The starting design was an antibody Fv against the small subunit of acetolactate synthase from Brevibacillus. It sat across a helical face rich in lysine and arginine, with both chains taking part.

Target sequence: MNEQTIQMMVVNHPATFIRILGVYSRRGIRIDRMSINRADQQHLSNVRITVQCDSSMIDQLIKQLAKQIDVINVFKCSDRNIASKNNNQTKE

Starting design: VH: QVQLVQSGAEVKKPGASVKVSCKGSGYIFINSNVHWVRQAPGQRLEWIGEIVPKINSKTYNQKFKGRVTLTVDISASTAYMELSSLRSEDTAVYYCARENDDDDGMEIWGQGTLVTVSS VL: DVVMTQSPLSLPVTPGEPASISCRSSQSLTAFGGISLLNWYLQKPGQSPQLLIYGASNRFSGVPDRFSGSGSGTDFTLKISRVEAEDVGVYYCMQDYDGTNTFGQGTKVEIK

The predicted pose of the binder on its target:
């Protein structure tokens, strides 16, 4: 069980954050920290969510967050210095 | 209506490669994850892998690692599975299936593509 | 690797009677919050598989309420309260826990 942070670029619609939080809620995942910061583009925000989970759970979260209509991109922040096993992951 | 349409049946010789296509329609392609599953004659369903189009992330069943490649063409709303170094044991019906933005399983399946590997 | 074991492998049924299929995993499928990542699929003769149950107990949209799923951890059950002729086919459980997917052997349900 490790501290893991997921970062997302999202469209700033009123329902966006409820849908994102729903992914965590349906899986019973306790959120330790959440931050929302306006991105350079006016309609976009950077969302960071920190949880305690193992690597298989975090990969499942990323797959489910990637399906959300207003989520532009999603990645695991702890992977920025590690080459992806698939070499297709976006680095921060 | 939401559907997945796969390419037609293929007959291949051992050692060749096959590339099966899966065109999605009726939904926003980039928001659905695509699974590939096969079924040899008289056998159980066998998961091959998954591709996440939005982030181009791929997960493979270890059994196929090194022989299978999953790709997408987002502009064509099409997923592809390529299997190389074919053997007679690879004779099967190959399915694509999608997982939508809910926490459901593989809810929509393609019609299947028969790949026959024979000398 | 997670091993999924179904029983029985063949299930002849009488129309109108209940049926029950068991699925056991080699390890717990419980996510945080108690959600079990176990799905049930039906493959009718000559057709692609179709989703019946997700998360061990949630019926997928359009699935008749005679189908129900239960269980948690390692032991799961699919029940059909009153079998109909259209329910024949092969039923598969599938785990979605460890970043990969594994199907059970299948249970062939037929009218006797």
């Amino acid at each position: 069980m490790n501290e893991q942070t997921i970062q997302m670029m999202v469209v700033n619609h009123p329902a966006t954050f409820i849908r994102i939080l729903g992914v965590y809620s349906r899986r019973g995942i306790r959120i330790d920290r959440m931050s929302i910061n306006r991105a350079d583009q006016q309609h976009l925000s950077n969302v960071r969510i920190t949880v305690q989970c193992d690597s298989s759970m975090i990969d499942q979260l990323i797959k489910q967050l990637a399906k959300q209509i207003d989520v532009i991109n999603v990645f695991k922040c702890s992977d920025r210095n590690i080459a992806s096993k698939n070499n297709n992951q976006t680095k921060e | 209506q939401v559907q997945l349409v796969q390419s037609g049946a293929e007959v291949k010789k051992p050692g060749a490669s096959v590339k099966v296509s899966c065109k999605g329609s009726g939904y926003i392609f980039i928001n659905s994850n695509v699974h590939w599953v096969r079924q040899a004659p008289g056998q159980r369903l066998e998961w091959i892998g998954e591709i996440v189009p939005k982030i181009n992330s791929k997960t493979y069943n270890q059994k196929f690692k090194g022989r299978v490649t999953l790709t997408v063409d987002i502009s064509a709303s099409t997923a592809y599975m390529e299997l190389s170094s074919l053997r007679s044991e690879d004779t099967a019906v190959y399915y694509c299936a999608r997982e939508n933005d809910d926490d459901d399983g593989m809810e929509i399946w393609g019609q299947g593509t028969l790949v026959t590997v024979s000398s | 690797d997670v091993v999924m074991t179904q029983s029985p492998l063949s299930l002849p049924v009488t129309p109108g009677e209940p049926a029950s299929i068991s699925c056991r995993s080699s390890q717990s499928l419980t996510a945080f919050g108690g959600i079990s990542l176990l799905n049930w699929y039906l493959q009718k003769p000559g057709q692609s598989p179709q989703l019946l149950i997700y998360g061990a107990s949630n019926r997928f949209s359009g699935v008749p309420d005679r189908f129900s799923g239960s269980g948690s951890g390692t032991d799961f059950t699919l029940k059909i309260s009153r079998v109909e002729a259209e329910d024949v086919g092969v039923y598969y459980c599938m785990q979605d826990y460890d970043g990969t997917n594994t199907f059970g052997q299948g249970t062939k349900v037929e009218i006797k």

Binder residues carry H: or L: for the heavy or light chain, and target residues have no prefix. Numbering is sequential along each chain and follows no antibody scheme. Every structure and every shift in binding described here was computed, not measured.

The heavy chain surrounded two lysines. H:E50 formed a salt bridge with K63, H:V52 lay against it, and H:N33 hydrogen-bonded to its backbone. K67 paired with H:E99 and also met H:N33, H:N100 and H:D101. Nearby, H:K54 bonded to the backbone of A66, Q68 and V71. In the light chain, L:F32 covered M1, I29 and M57, L:I35 rested on R26 and R27, and L:D96 bonded to Q60. Each trial was built on the best design so far, its parent.

In trial 1, L:G33E with L:I35T likely made the binder neither tighter nor looser. The glutamate gained a salt bridge to R30, while the smaller threonine gave up most of the packing on R26 and R27. The two effects may have cancelled, and the parent stayed.

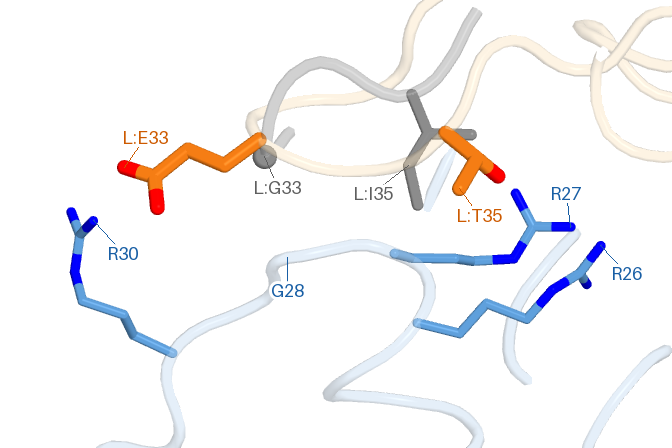
L:G33E and L:I35T near R26, R27 and R30, with old side chains gray, new ones orange and target residues blue. Here and below, any dashes link polar atoms that lie close in one sampled model; the text follows the consensus of the predictions, so the two can differ.

Trial 2 combined L:F32P, L:L37V and L:D96T, and predicted association was strongly favored over the parent. Proline kept only the M1 contact, valine lost a light touch on R27, and threonine merely grazed Q60. Elsewhere, L:Y97 gained a hydrogen bond to D54. Such thinned contacts hardly explain a large gain, though proline may have steadied CDR-L1. All three changes were carried forward.

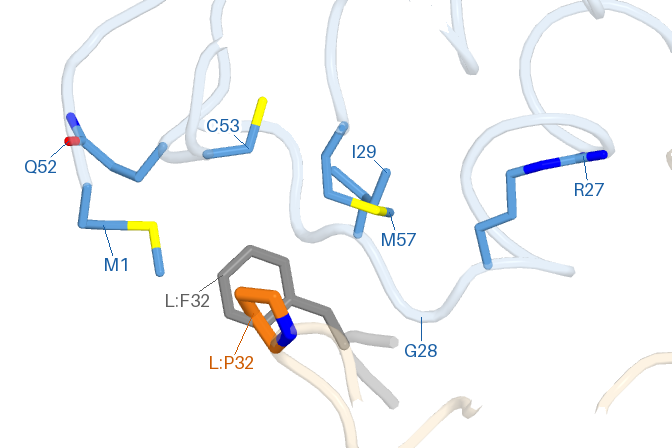
L:F32P beside M1, I29 and M57.

With H:E99D and H:N100D in trial 3, the modelled grip was worse. Both positions kept their links to K67, but the shorter H:D99 no longer bonded to Q64. H:D103 also lost its backbone bond to K67, although H:I55 gained packing on V74. Glutamate's reach may matter here, but neither change was tested alone.

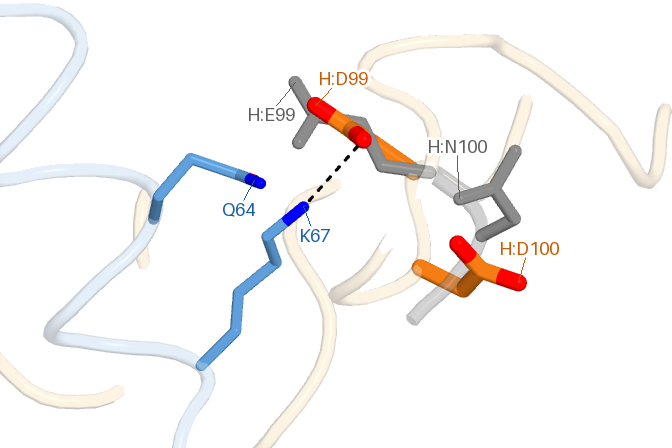
H:E99D and H:N100D with Q64 and K67.

The computed outcome of trial 4, H:S32Q with L:D98S, was an improvement. Glutamine brushed K67 where serine had made no lasting contact, L:S98 grazed S56 just as aspartate had, and H:K54 lost its packing on V71. These contacts offer no clear explanation. The variant became the parent.

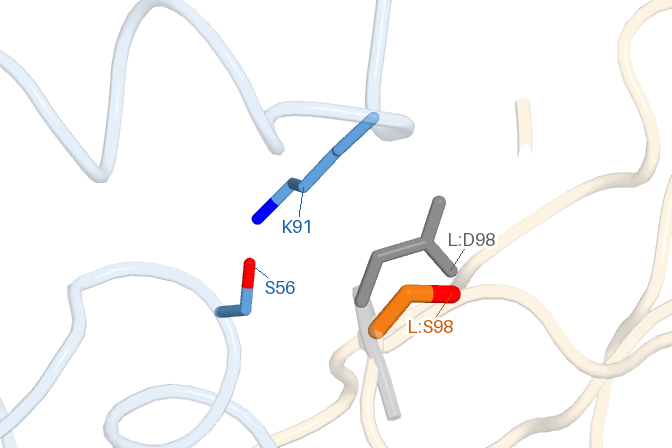
L:D98S with S56 and K91.

In trial 5, H:T59R with H:D104S was predicted to leave a far poorer binder. The parent had a hydrogen bond from H:T59 to K63 and a salt bridge from H:D104 to R27, whereas the variant could not be placed reliably. Adding a positive charge and removing a negative one plausibly suited this basic surface badly.

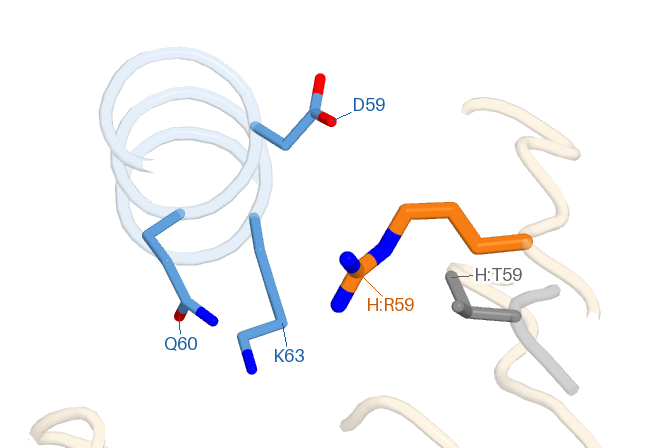
H:T59R near D59, Q60 and K63.

The H:N33S and H:D104S variant of trial 6 engaged the target far less strongly in the model. H:S33 bonded to K67 in place of the K63 backbone, and H:S104 lost the R27 salt bridge. H:N100 and H:D103 lost their backbone bonds to K67, while H:E50 gave up packing on K63 and gained a bridge to K67. New packing on A66 and I69 did not make up for it. Two large losses sharing H:D104S suggest that the aspartate mattered, without isolating it.

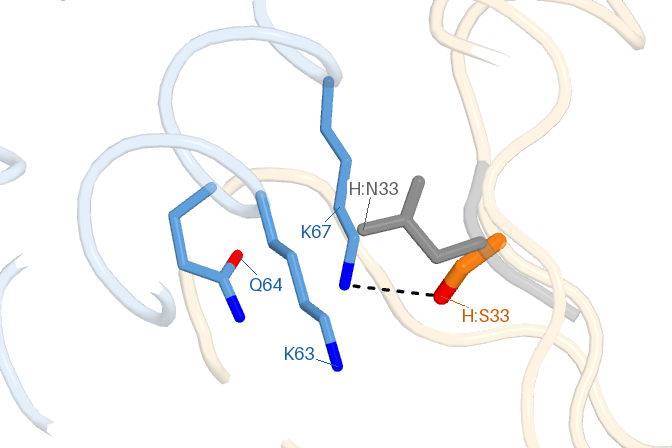
H:N33S beside K63, Q64 and K67.

In trial 7, H:D103G with L:A31P likely made the binder looser. Glycine kept the backbone bond to K67 and proline settled more closely on M57, but L:I35 came off R27. That lost packing could be responsible, as could a floppier, less acidic CDR-H3.

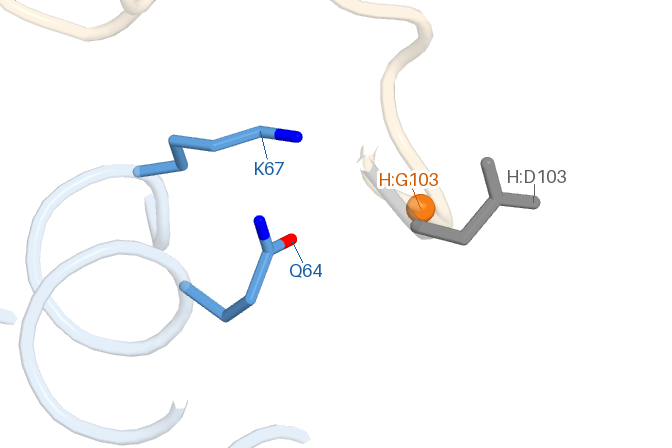
H:D103G with Q64 and K67.

For trial 8, carrying H:D103W and L:P32I, computed association was strongly disfavored. The old residues had supplied a backbone bond to K67 and packing on M1, and no dependable arrangement emerged for their replacements. Tryptophan may have crowded CDR-H3, or CDR-L1 may have missed proline's rigidity.

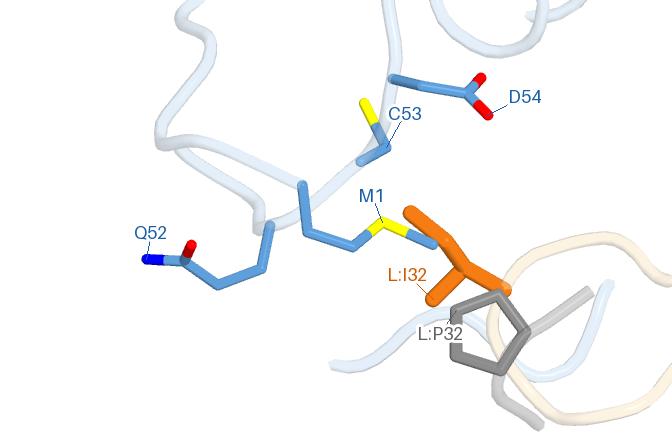
L:P32I near M1, Q52, C53 and D54.

With H:I55V and H:D104W in trial 9, the predicted grip was far worse. H:I55 had only skimmed I62, N73 and V74, whereas H:D104 had paired with R27. The variant's position was uncertain, but replacing a paired charge with a bulky neutral ring seems the likelier cause.

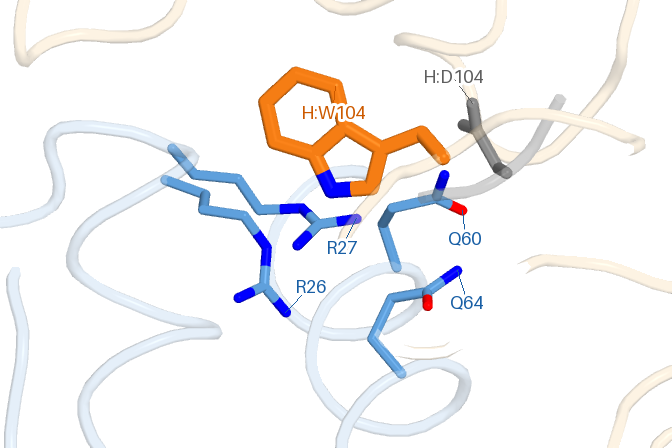
H:D104W among R26, R27, Q60 and Q64.

Trial 10 made H:N100M and L:V37L, and modelled engagement improved. Methionine kept the K67 bond, which ran through the main chain. The restored leucine, one carbon larger than valine, packed against R27, M57 and Q60, where valine had only grazed the first two. H:D101 also gained a backbone bond to K67, and H:D103 a salt bridge to R27. Better filling by leucine is a reasonable reading, though methionine may have contributed. Both changes were kept.

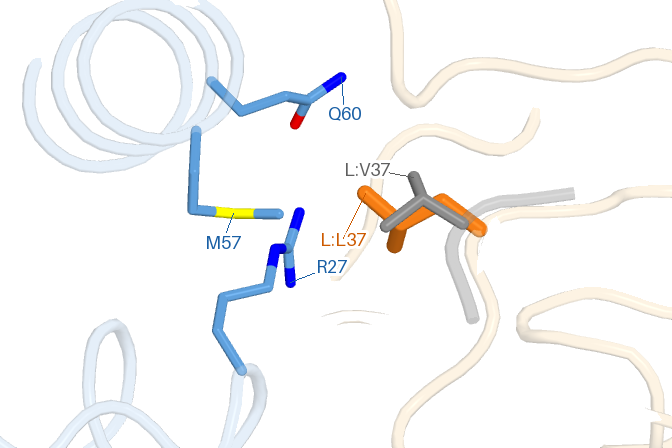
L:V37L with R27, M57 and Q60.

In trial 11, H:Q32D with L:Y97G was predicted to give a much poorer binder. H:Q32 had scarcely reached K67, but L:Y97 had bonded to D54 and lain against D54 and M57. The variant found no convincing fit. Glycine offers neither ring nor hydroxyl, so losing the tyrosine probably weighed more.

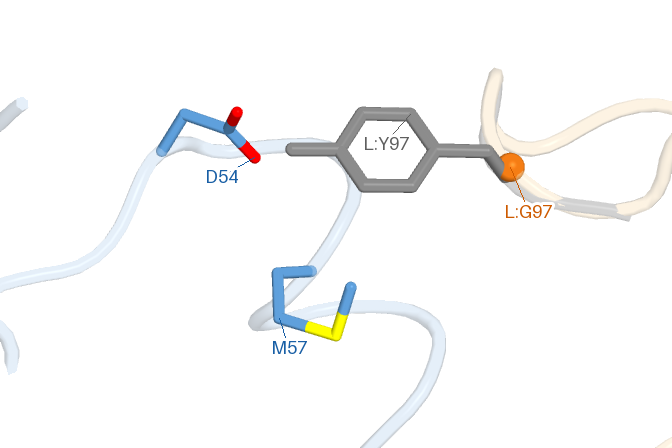
L:Y97G near D54 and M57, with the variant laid onto the parent's pose.

The H:T59W and H:D101E variant of trial 12 was expected to engage about as strongly as the parent. Tryptophan traded threonine's hydrogen bond to K63 for one to D59 and packed against both residues, perhaps an even exchange. Glutamate preserved the backbone bond to K67. The parent was retained.

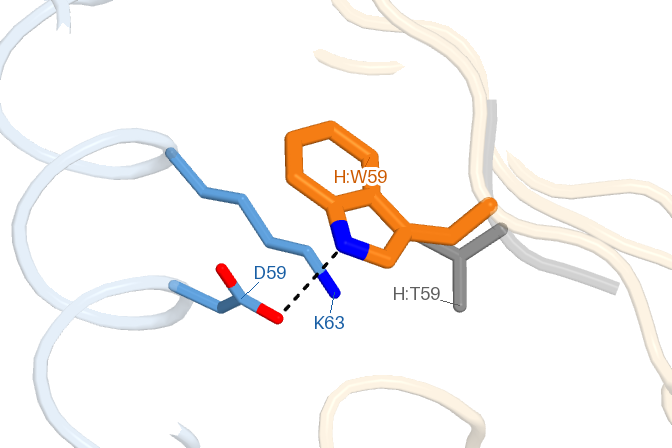
H:T59W beside D59 and K63.

In trial 13, H:N33Y, H:T59R and L:S98M likely made the binder far looser. Tyrosine lay on both lysines but lost the bond to the K63 backbone. Arginine lost threonine's K63 bond and only brushed D59, and methionine grazed S56 as serine had. H:E50 and H:V52 stopped packing on K63 and H:D101 lost its K67 bond, while new contacts formed at A66 and I69. Bulk or positive charge seems to have disturbed the pocket around K63.

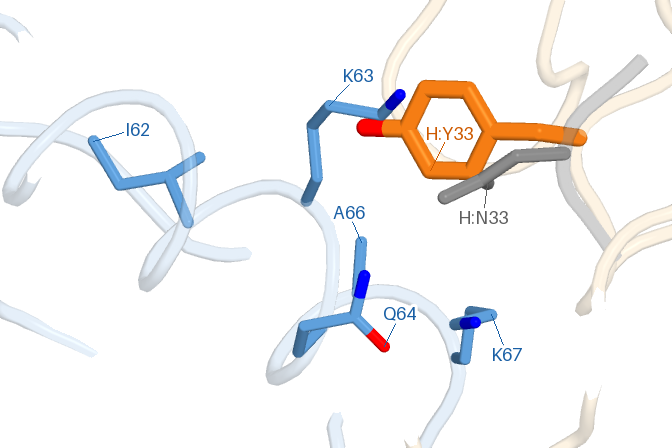
H:N33Y near K63, A66 and K67.

For trial 14, with H:I30T, H:N33D and H:D103G, predicted association was heavily disfavored. H:I30 had made no lasting contact, but H:N33 had held the K63 backbone and H:D103 had linked R27 and K67. No trustworthy complex emerged. Aspartate lacks asparagine's amide donor for a backbone carbonyl, which may have compounded the loss of the H:D103 side chain.

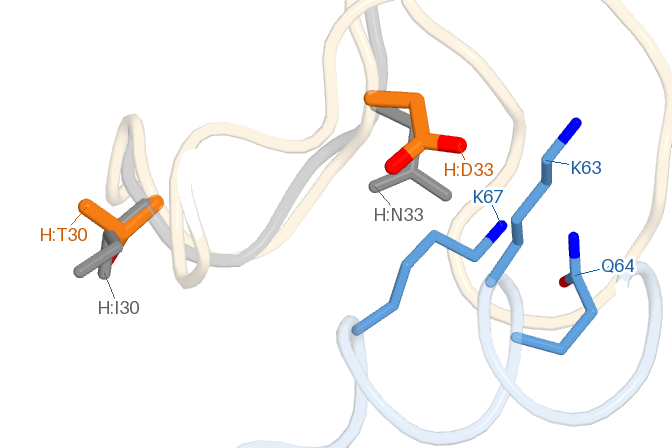
H:N33D and H:I30T near K63, Q64 and K67, with the variant laid onto the parent's pose.

With H:D103Y and L:G33E in trial 15, the binder gripped worse in the model. Tyrosine kept the backbone bond to K67 but exchanged the R27 salt bridge for packing on R26. The glutamate again paired with R30, and again that came with no net gain.

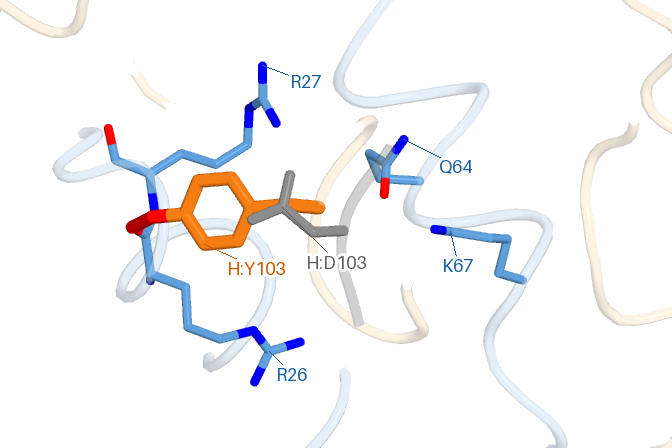
H:D103Y with R26, R27 and K67.

Trial 16 paired H:D103S with L:I35Y, and computed engagement was essentially unchanged. Serine lost the R27 bridge but kept the K67 backbone bond, and tyrosine rested on R27 as isoleucine had. Either that bridge was dispensable or the tyrosine compensated. Neither change was adopted.

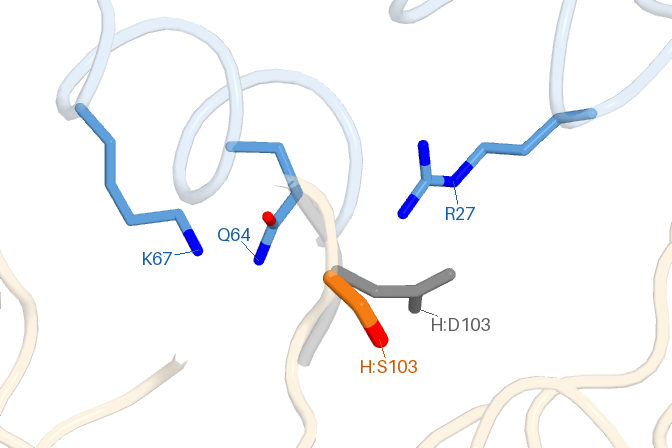
H:D103S with R27, Q64 and K67.

In trial 17, H:D103G with L:T96D was predicted to leave a poorer binder. Both positions kept their backbone bonds, to K67 and Q60 respectively. However, the R27 bridge went, along with backbone bonds from H:D102 to R26 and from L:G99 to K63. Since serine had been tolerated without the bridge, glycine's flexibility or the returning L:D96 may explain the loss.

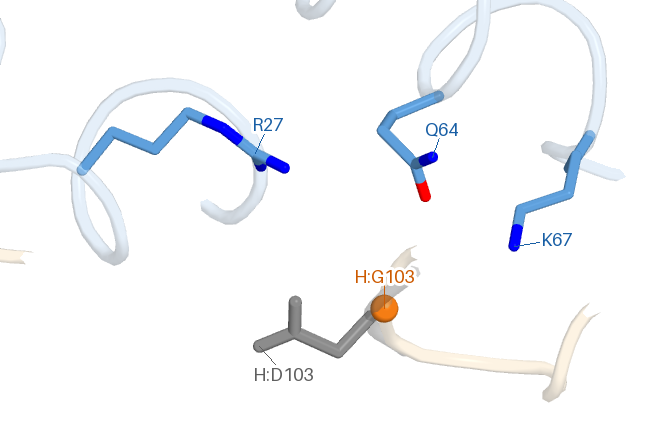
H:D103G near R27, Q64 and K67.

The H:I55S and H:D101E variant of trial 18 was computed to engage far less strongly. In the parent, H:I55 had packed on V74 and the H:D101 backbone had bonded to K67, but the variant had no reliable placement. H:D101E had been tolerated in trial 12, so suspicion falls on replacing the hydrophobic isoleucine with a small polar residue.

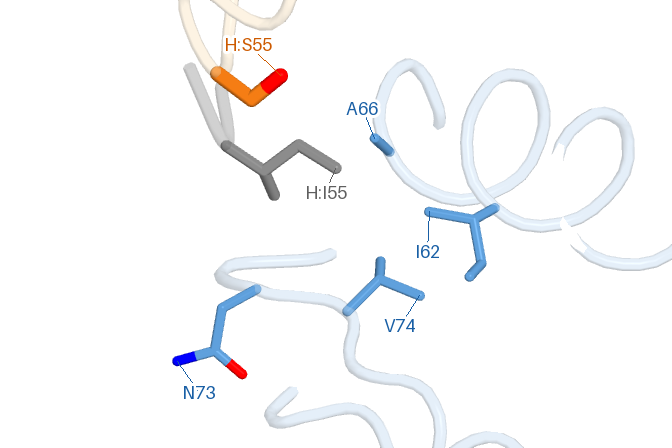
H:I55S near I62, A66, N73 and V74.

The best design overall came from trial 10. It differed from the start by H:S32Q, H:N100M, L:F32P, L:D96T and L:D98S, and was predicted to bind far better, with a confidently modelled interface.

Final design: VH: QVQLVQSGAEVKKPGASVKVSCKGSGYIFINQNVHWVRQAPGQRLEWIGEIVPKINSKTYNQKFKGRVTLTVDISASTAYMELSSLRSEDTAVYYCAREMDDDDGMEIWGQGTLVTVSS VL: DVVMTQSPLSLPVTPGEPASISCRSSQSLTAPGGISLLNWYLQKPGQSPQLLIYGASNRFSGVPDRFSGSGSGTDFTLKISRVEAEDVGVYYCMQTYSGTNTFGQGTKVEIK

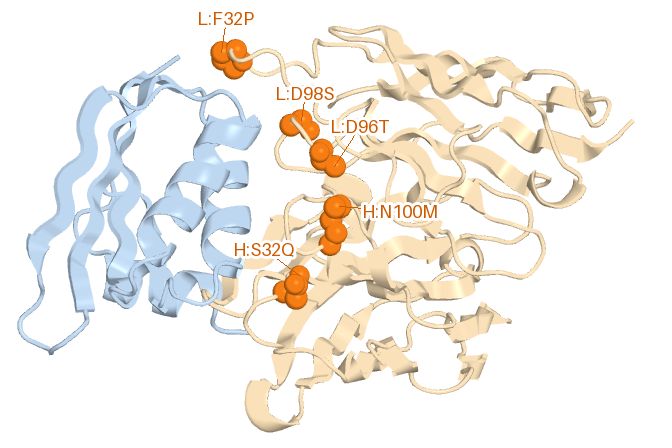
The whole final complex, with the target pale blue, the binder pale orange and side chains that differ from the start as orange spheres.

Because changes always came in groups, preferences at single positions remain inferences. The predictions favor acids and well-placed hydrogen bonds around the target's basic residues: H:E50, H:N33 and H:T59 at K63, the longer glutamate of H:E99 at K67 and Q64, and H:D104 facing R27. H:M100, H:D101 and H:D103 held K67 through their backbones and allowed some variation, although every variant with glycine or an aromatic in place of H:D103 fared worse. H:K54 supplied a donor for the target backbone at A66, Q68 and V71.

Around that polar center, the predictions favor hydrophobic packing from H:V52 on K63, H:I55 on V74, L:P32 on M1 and L:L37 on R27, M57 and Q60, with the ring and hydroxyl of L:Y97 at D54 and M57. They argue against replacing H:N33 or H:D104, bringing an arginine next to K63, and cutting H:I55 or L:Y97 down to a small residue.